The target was MoaD, a bacterial molybdenum cofactor biosynthesis protein: MEIKVRLFATLREGRGKELMISLDDHPTTQMIIDQLNIKKEDVAILLINGRDGALDRVLEKTDVVSLFPPVGGG

The starting antibody Fv, numbered sequentially along each chain, was: VH: QVQLQESGPGLVKPSETLSLTCTVSGGSIEFNVWSWIRQPPGKGLEWIGYIYSTGKTKYNPSLKSRVTISVDTAKNQFSLNLNSVTAADTAVYYCARVGYFLQGDRIYIAWLEVWGQGTPVTVSS VL: DIVMTQSPLSLPVTPGEPASMSCRSSQSLVNSDGTSLLDWYLQKPGQSPQLLIYLASNRASGVSDRFSGSGSGTNFTLKISRVEAEDVGVYYCMQSRKLPFTFGPGTKVDIK

In silico complex, binder last:
């Protein structure tokens, strides 16, 4: 199953803006960050289809995961 | 519905450390930004700082030398420590979830979206 | 720090009539994409503050359409089209354009 992943800011370095990630059955965002060698602590905001997401939510092939590192406030 | 509840001692002696905890319910603390705000009696609001669930912090420079905000994702809580308190630190302390928005390729940390009920803290001998 | 001012500091109102209050900042609150990072909060007597308006003009979820925000840059206005008794409280503006986040001193709205 392939999942679309959008990366932002410093997470793009060495990886690109948008990726298709191939995963086995019952894919999760935790599996995606493991495969991309992204640490959980480097993800400040996680969105699944533009809404609050969770690392352990089982993804579907139409889902889009967006990962954001910490950014400044004002 | 995310809900926030402050807890901790209501009375703290001068020179000691004020310690408060905010418990998050109805949602996960992860992948969000959390803030502390205070309001001295009969006065306005002062932003203390915020923390990403990753542990990265930003503090009001007026308090930076004395303040620590931390997060415990396993307990779904974040906390405030304020060292060396004086009577000037007497206030109602609020926790809040910070809102954010995507514009272009950036996330902006902006409004204080959900507030706790507040917990009064008095600094007195 | 960005200094926020509000006027009037005290605003007596009559139910059913409109009300208006202003907030000014010492620096522009516009980000590079043209958005003004200014929010309004209402603190009703004995309650915590609640978000009313975010990003100058957007009503928060559940907020009556009697409330409207306007302005850009350094000058902002909050209007209530018809005041109701539950609108009593202190209205604060806050800027999130630069750290530290700073609040105005508040406009206290009371029934005459």
């Amino acid at each position: 199953m392939e999942i679309k992943v959008r990366l932002f800011a410093t997470l793009r370095e060495g990886r690109g803006k948008e990726l298709m990630i191939s995963l086995d059955d019952h894919p999760t965002t935790q599996m995606i960050i493991d495969q991309l060698n992204i640490k959980k602590e480097d993800v400040a905001i996680l969105l699944i289809n533009g809404r609050d997401g969770a690392l352990d939510r089982v993804l579907e092939k139409t889902d889009v995961v967006s990962l954001f590192p910490p950014v400044g406030g004002g | 519905q995310v809900q926030l509840q402050e807890s901790g001692p209501g009375l703290v002696k001068p020179s000691e450390t004020l310690s408060l905890t905010c418990t998050v319910s109805g949602g996960s603390i992860e992948f969000n930004v959390w803030s502390w705000i205070r309001q001295p009696p009969g006065k306005g609001l002062e932003w203390i700082g915020y923390i990403y669930s990753t542990g990265k912090t930003k503090y009001n420079p007026s308090l930076k030398s004395r303040v620590t905000i931390s997060v415990d994702t396993a307990k779904n809580q974040f906390s405030l420590n304020l060292n060396s308190v004086t009577a000037a630190d007497t206030a109602v302390y609020y926790c809040a979830r910070v809102g954010y928005f995507l514009q272009g390729d950036r996330i902006y940390i902006a409004w204080l979206e959900v507030w706790g009920q507040g917990t009064p803290v008095t600094v007195s001998s | 720090d960005i200094v926020m001012t509000q006027s009037p500091l005290s605003l007596p109102v009559t139910p059913g009539e409109p009300a208006s209050m202003s907030c000014r900042s010492s620096q522009s609150l516009v980000n590079s994409d043209g958005t003004s990072l200014l929010d309004w909060y209402l603190q009703k007597p004995g309650q915590s503050p609640q978000l009313l308006i975010y990003l100058a003009s957007n009503r928060a979820s559940g907020v009556s359409d009697r409330f409207s925000g306007s302005g850009s840059g350094t000058n902002f206005t909050l209007k209530i089209s018809r005041v109701e008794a539950e609108d009593v409280g202190v209205y604060y503006c806050m800027q999130s354009r630069k750290l530290p986040f700073t609040f105005g001193p508040g406009t206290k709205v009371d029934i005459k």

The site centered on the target's hydrophobic strand residues F8, A44, I45, L46 and F68. Around them lay charged R12, K40 and D52, and the C-terminal tail from P70 to G74. All structures and effects here came from computational prediction, and none was confirmed by experiment.

Predicted affinity after heavy-chain F31L/I109K stood far below that of the starting design. F31, in CDR-H1, had rested on target V43, I45, L46 and L55, and I109, in CDR-H3, on target G73. The mutant could not be placed reliably, so its contacts were unknown. A smaller side chain on the hydrophobic patch or a new charge by the tail could have been responsible.

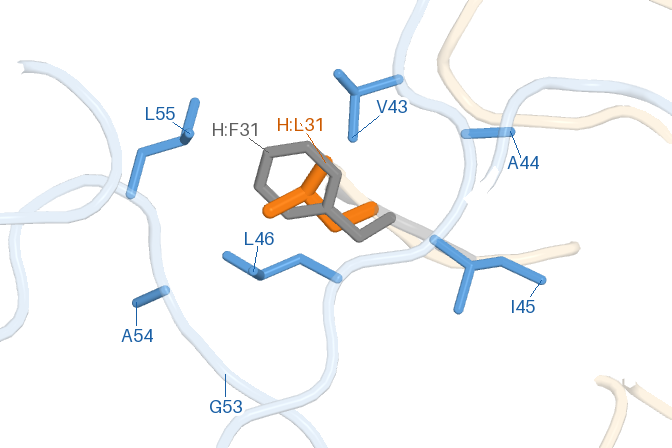
Heavy-chain F31L near target V43, I45, L46 and L55, with the old side chain gray, the new one orange and target residues blue. Each close-up shows one of several predicted models, with close polar atoms joined by dashes; the description keeps to bonds found in a majority of the models.

As for heavy-chain F31M/K56R, the binder ended up binding worse in the prediction, with no dependable binding mode. Methionine traded the rigid ring at 31 for a flexible chain, while arginine kept the charge but broadened the tip of a CDR-H2 residue that had lain against target P70. Their effects could not be separated.

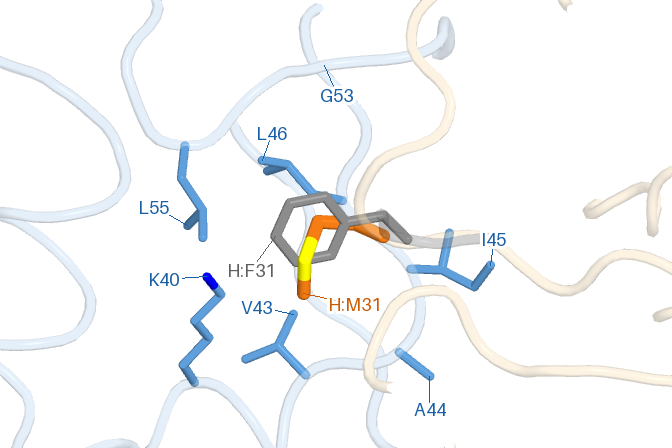
Heavy-chain F31M beside target V43, I45, L46 and L55.

As a result of heavy-chain F31Y/D105N, much predicted affinity was lost. Tyrosine added a hydroxyl to a ring in hydrophobic surroundings, and asparagine removed the charge behind the salt bridge from CDR-H3 to target R12. Either might have been costly, but the modelled complex was too uncertain to tell.

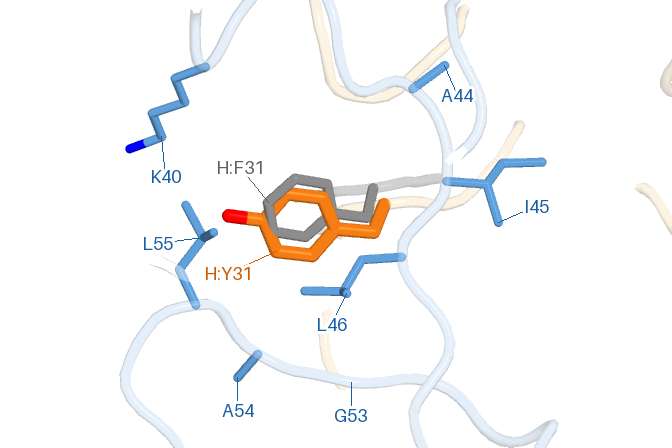
Heavy-chain F31Y beside target I45, L46 and L55.

Predicted affinity after heavy-chain F31L/K58Y stood above that of the starting design. L31 kept target V43 and L46 but gave up I45 and L55. Where K58 in CDR-H2 had made no lasting contact, Y58 lay against target V71 and G72 and hydrogen-bonded to the G72 backbone. Glycine leaves the backbone exposed, which may suit a flat ring with a polar tip. Heavy-chain L102 also reached target L47, while heavy-chain Y108 and light-chain L99 met the tail. This design became the running best, and its tolerance of L31 cast suspicion on the earlier I109K.

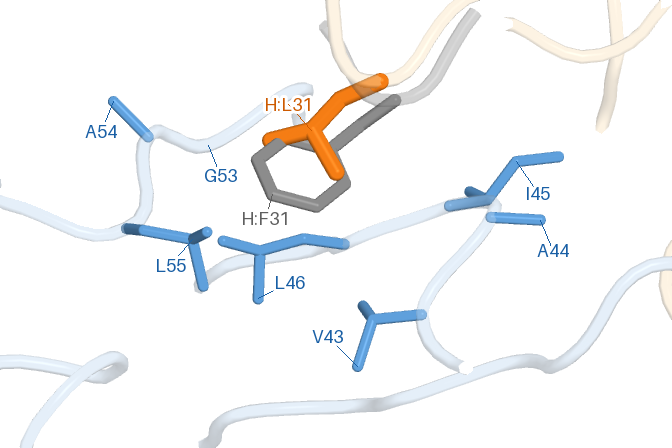
Heavy-chain F31L with target V43, I45, L46 and L55 nearby.

As for heavy-chain Y100F/I107A, the binder was expected to bind far worse, and its placement was uncertain. In CDR-H3, Y100 had covered target I45 and hydrogen-bonded to target D52, while I107 had covered target I45 and F68. Losing both the hydroxyl and the aliphatic bulk probably undermined the center of the interface.

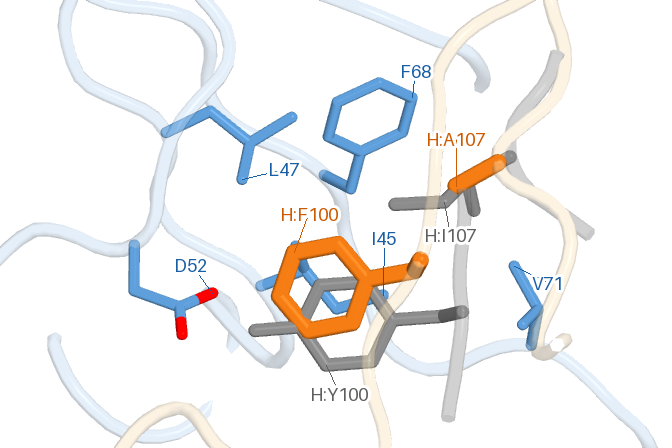
Heavy-chain Y100F/I107A near target I45, D52 and F68.

As a result of heavy-chain L31F/Y100E, computed affinity was lost. The restored F31 contacted target K40, V43, L46 and L55, but E100 gave up the packing and hydrogen bond of tyrosine and put a negative charge near target D52. That repulsion was a plausible cause. New salt bridges, from heavy-chain R97 to target D52 and heavy-chain D105 to target R6, did not rescue the design, which also lost some packing on the tail.

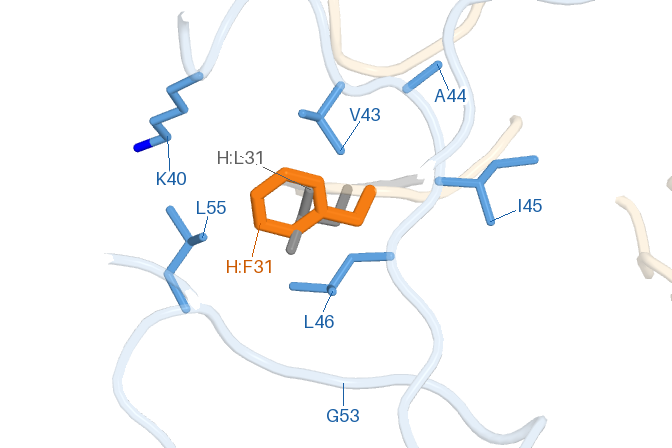
Heavy-chain L31F beside target K40, V43, L46 and L55.

Predicted affinity after heavy-chain N32K/I107L stood far above that of the running best. N32 in CDR-H1 had grazed target A44, and K32 also brushed target I45 and D52, bringing a complementary charge near the aspartate. L107 covered target I45 and F68 as isoleucine had, though branching farther from the backbone may have improved the fit. Heavy-chain Y100 now packed against target D52, and heavy-chain I109 against target G74, with a hydrogen bond between their backbones. Both mutations were carried forward.

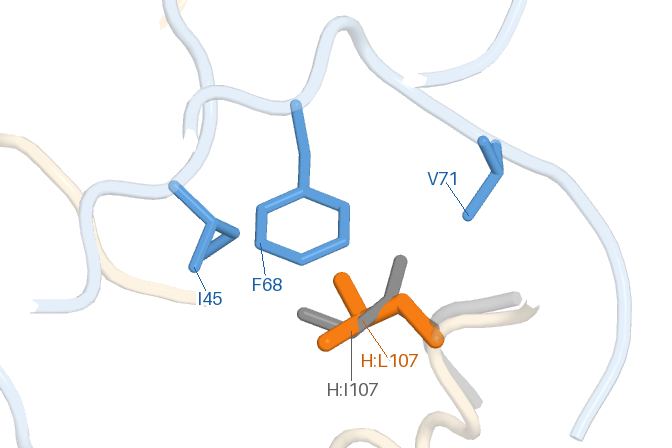
Heavy-chain I107L beside target I45, F68 and V71.

As for heavy-chain Y52K with light-chain S96G, the binder ended up binding far worse in the model. Y52 in CDR-H2 had nestled against target A44, P70 and V71 and hydrogen-bonded to the V71 backbone, whereas K52 held no stable contact. Heavy-chain Y50, K56 and Y58 lost tail contacts too, despite gains elsewhere by CDR-H1. S96 in CDR-L3 had only skimmed target G74, a touch that glycine lost, so the missing ring seemed the likelier cause.

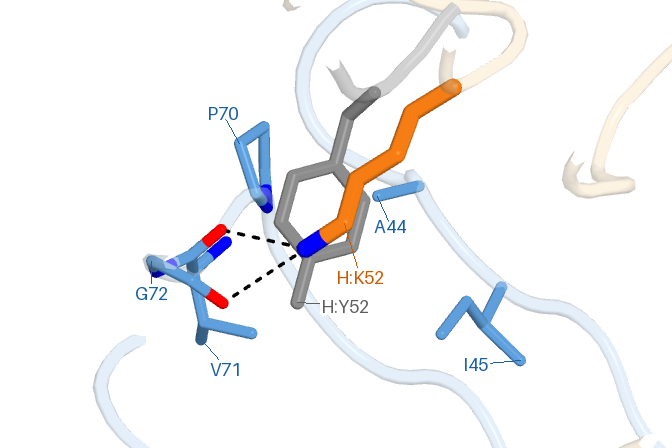
Heavy-chain Y52K near target A44, P70 and V71.

As a result of heavy-chain D105L/L107I, predicted affinity fell sharply. L105 merely grazed target F8 and R12, a poor substitute for a salt bridge. I107 still covered target I45 and F68, but heavy-chain I109 no longer packed on target G74. The lost charge pair and the altered branching could both have contributed.

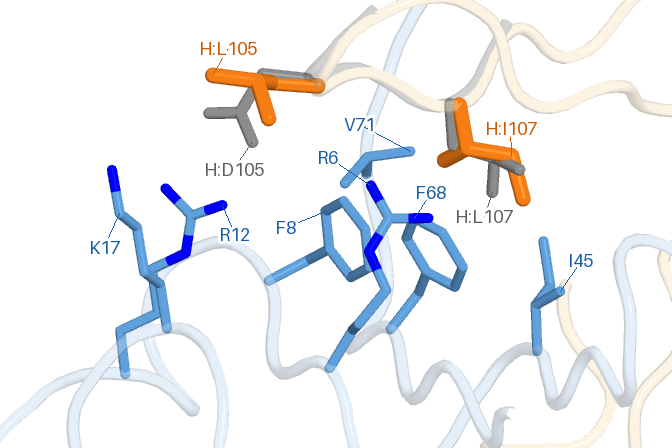
Heavy-chain D105L/L107I near target F8, R12, I45 and F68.

Computed affinity after heavy-chain G104N with light-chain S96L stood far below that of the running best. Neither residue at 104 engaged the target, and L96 touched target G74 as faintly as serine had. Although contacts appeared elsewhere, heavy-chain I109 lost its hold on target G74, and heavy-chain Y100 its packing on target D52. The effect looked indirect, perhaps because CDR-H3 needed the flexibility of glycine.

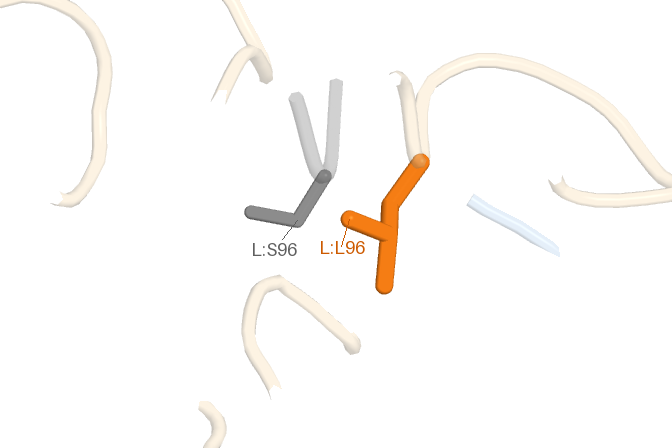
Light-chain S96L, with no target residue close enough to be drawn.

As for heavy-chain T57A with light-chain K98Q, the binder was predicted to bind better. Position 57 in CDR-H2 stayed off the target before and after. Q98 in CDR-L3 brushed target G74, where lysine had made no regular contact, and heavy-chain R106 gained a hydrogen bond to the G74 backbone. These small changes did not clearly explain the gain. The pair joined the running best.

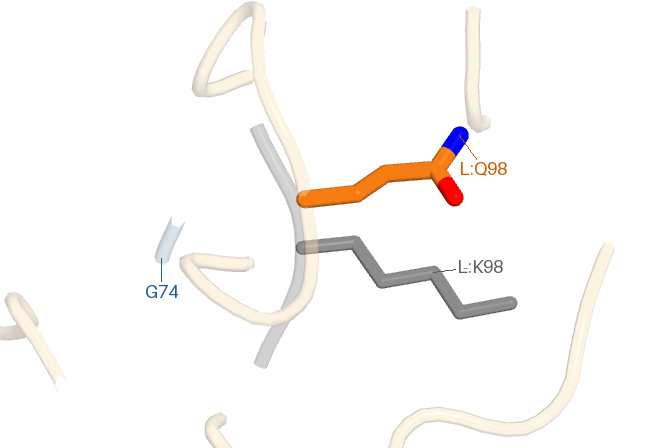
Light-chain K98Q beside target G74.

As a result of heavy-chain Y58E/L107G, a great deal of predicted affinity was lost, and no convincing complex emerged. Glutamate replaced the ring that had lain on target V71 and G72, and glycine left no side chain to cover target I45 and F68. Two separate packing sites had probably been weakened at once.

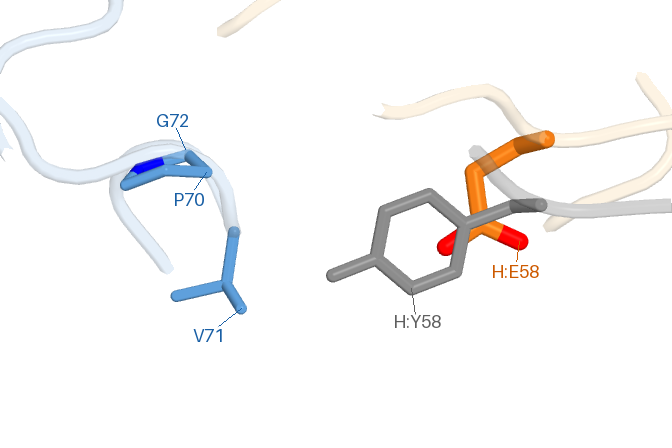
Heavy-chain Y58E near target P70, V71 and G72.

Modelled affinity after heavy-chain E30Q/Y52K stood far below that of the running best, with the binding mode unresolved. E30 in CDR-H1, originally salt-bridged to target K40, had by now only a marginal contact with it. Y52K had featured in a large loss before, again suggesting that lysine could not replace the ring against target A44, P70 and V71.

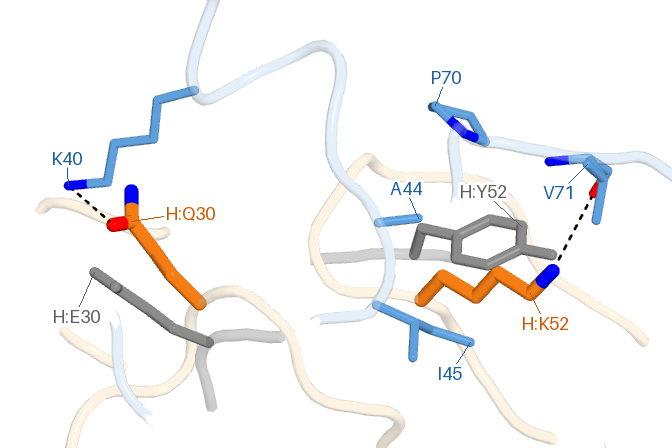
Heavy-chain E30Q/Y52K near target K40, A44, P70 and V71.

As for heavy-chain T54Q with light-chain L37E, the binder ended up binding worse in the prediction. Q54 in CDR-H2 kept threonine's contacts with target E41 and A44, reached P70 and hydrogen-bonded to the E41 backbone. Position 37 in CDR-L1 remained at the fringe of target G74, where glutamate may have been repelled by the terminal carboxylate. Heavy-chain L102 lost target L47, and heavy-chain R106 its bond to target G74. Extra local contacts had not made a better design.

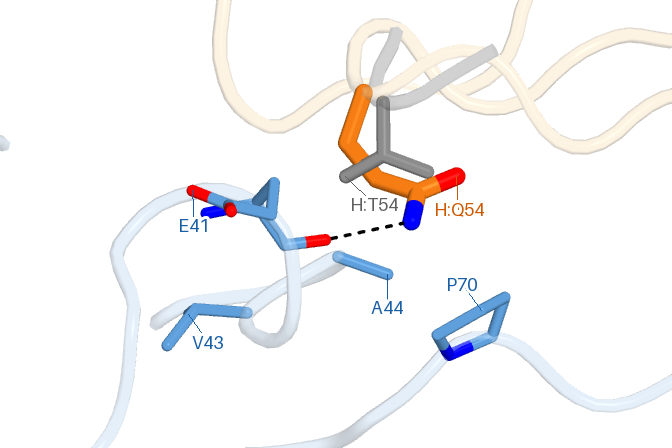
Heavy-chain T54Q beside target E41, A44 and P70.

As a result of heavy-chain Y58R/L107I, computed affinity dropped steeply. R58 only skimmed target V71 and G72 and lacked the hydrogen bond of tyrosine, while I107 retained target I45 and F68. Heavy-chain Y50 and R106 lost their bonds to the tail, and heavy-chain L102 left target L47. Like lysine and glutamate, arginine seemed a poor match for this uncharged stretch, though the return to isoleucine may have shared the blame.

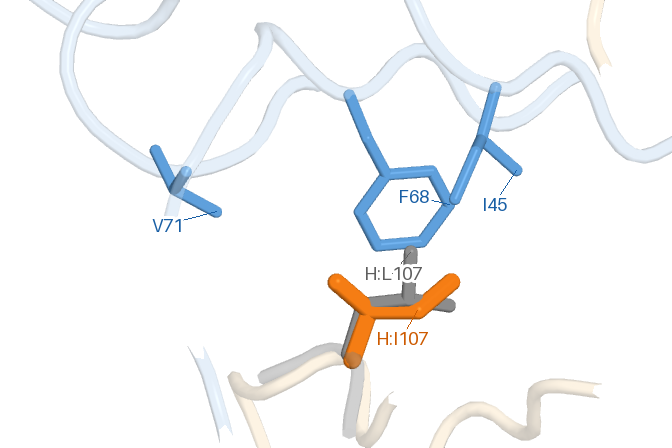
Heavy-chain L107I beside target I45, F68 and V71.

Predicted affinity after heavy-chain Y52F/Y108M stood far below that of the running best. F52 kept target A44, P70 and V71 and added G72, but could not hydrogen-bond to the V71 backbone. M108 in CDR-H3 lay on target G74 as tyrosine had. Heavy-chain Y50, L102 and R106 lost the same contacts as in the previous design. The hydroxyl at 52 may have helped position the tail, although Y108M could also have mattered.

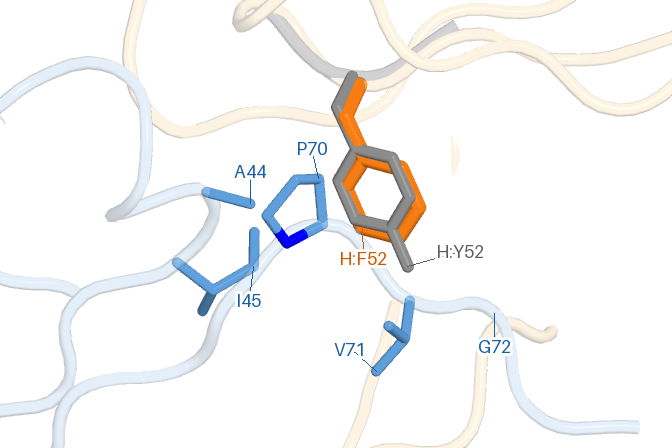
Heavy-chain Y52F beside target A44, P70, V71 and G72.

As for heavy-chain I109V with light-chain R97M, the binder was expected to bind about as well as before. V109 lost the packing on target G74 but kept the backbone hydrogen bond, suggesting that a smaller hydrophobic residue sufficed. Position 97 in CDR-L3 stayed peripheral to target G74. The running best was unchanged.

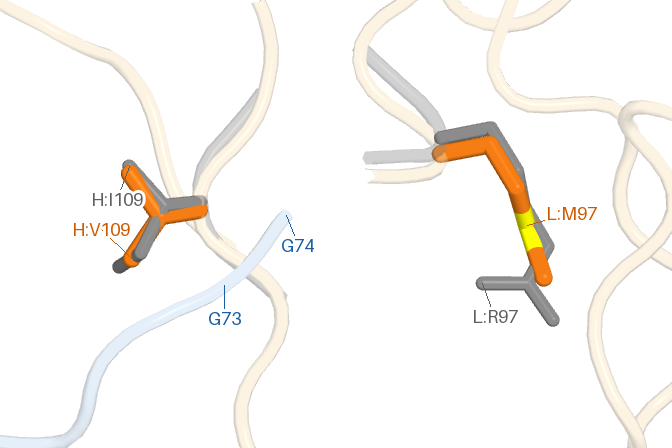
Heavy-chain I109V and light-chain R97M near target G73 and G74.

The best design overall carried heavy-chain F31L/N32K/T57A/K58Y/I107L and light-chain K98Q. It was predicted to bind far better than the start, through a confidently modelled interface in which heavy-chain K32 formed a salt bridge with target D52.

Its sequence was: VH: QVQLQESGPGLVKPSETLSLTCTVSGGSIELKVWSWIRQPPGKGLEWIGYIYSTGKAYYNPSLKSRVTISVDTAKNQFSLNLNSVTAADTAVYYCARVGYFLQGDRLYIAWLEVWGQGTPVTVSS VL: DIVMTQSPLSLPVTPGEPASMSCRSSQSLVNSDGTSLLDWYLQKPGQSPQLLIYLASNRASGVSDRFSGSGSGTNFTLKISRVEAEDVGVYYCMQSRQLPFTFGPGTKVDIK

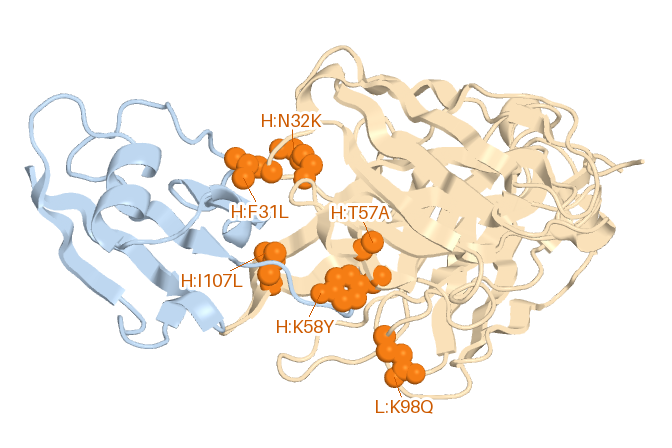
The final complex, with the target pale blue, the binder pale orange and side chains that differ from the start as orange spheres.

Because mutations came in pairs, preferences at single positions remained inferences. On the target's strands, the predictions favored hydrophobic side chains: heavy-chain L107 on target I45 and F68, heavy-chain L102 on target F8, L47 and F68, and heavy-chain L31 on target V43 and L46. Along the tail, they favored heavy-chain tyrosines at 50, 52 and 58 that bonded to exposed backbone, with a small or medium hydrophobic residue at 109. At the charged rim, they favored heavy-chain K32 and Y100 beside target D52, and heavy-chain D105 opposite target R12. They disfavored designs that put a charge at heavy-chain 52, 58 or 109 or an acid at 100, shrank 107 or returned it to isoleucine, removed the hydroxyl at 52 or 100, neutralized D105 or replaced G104.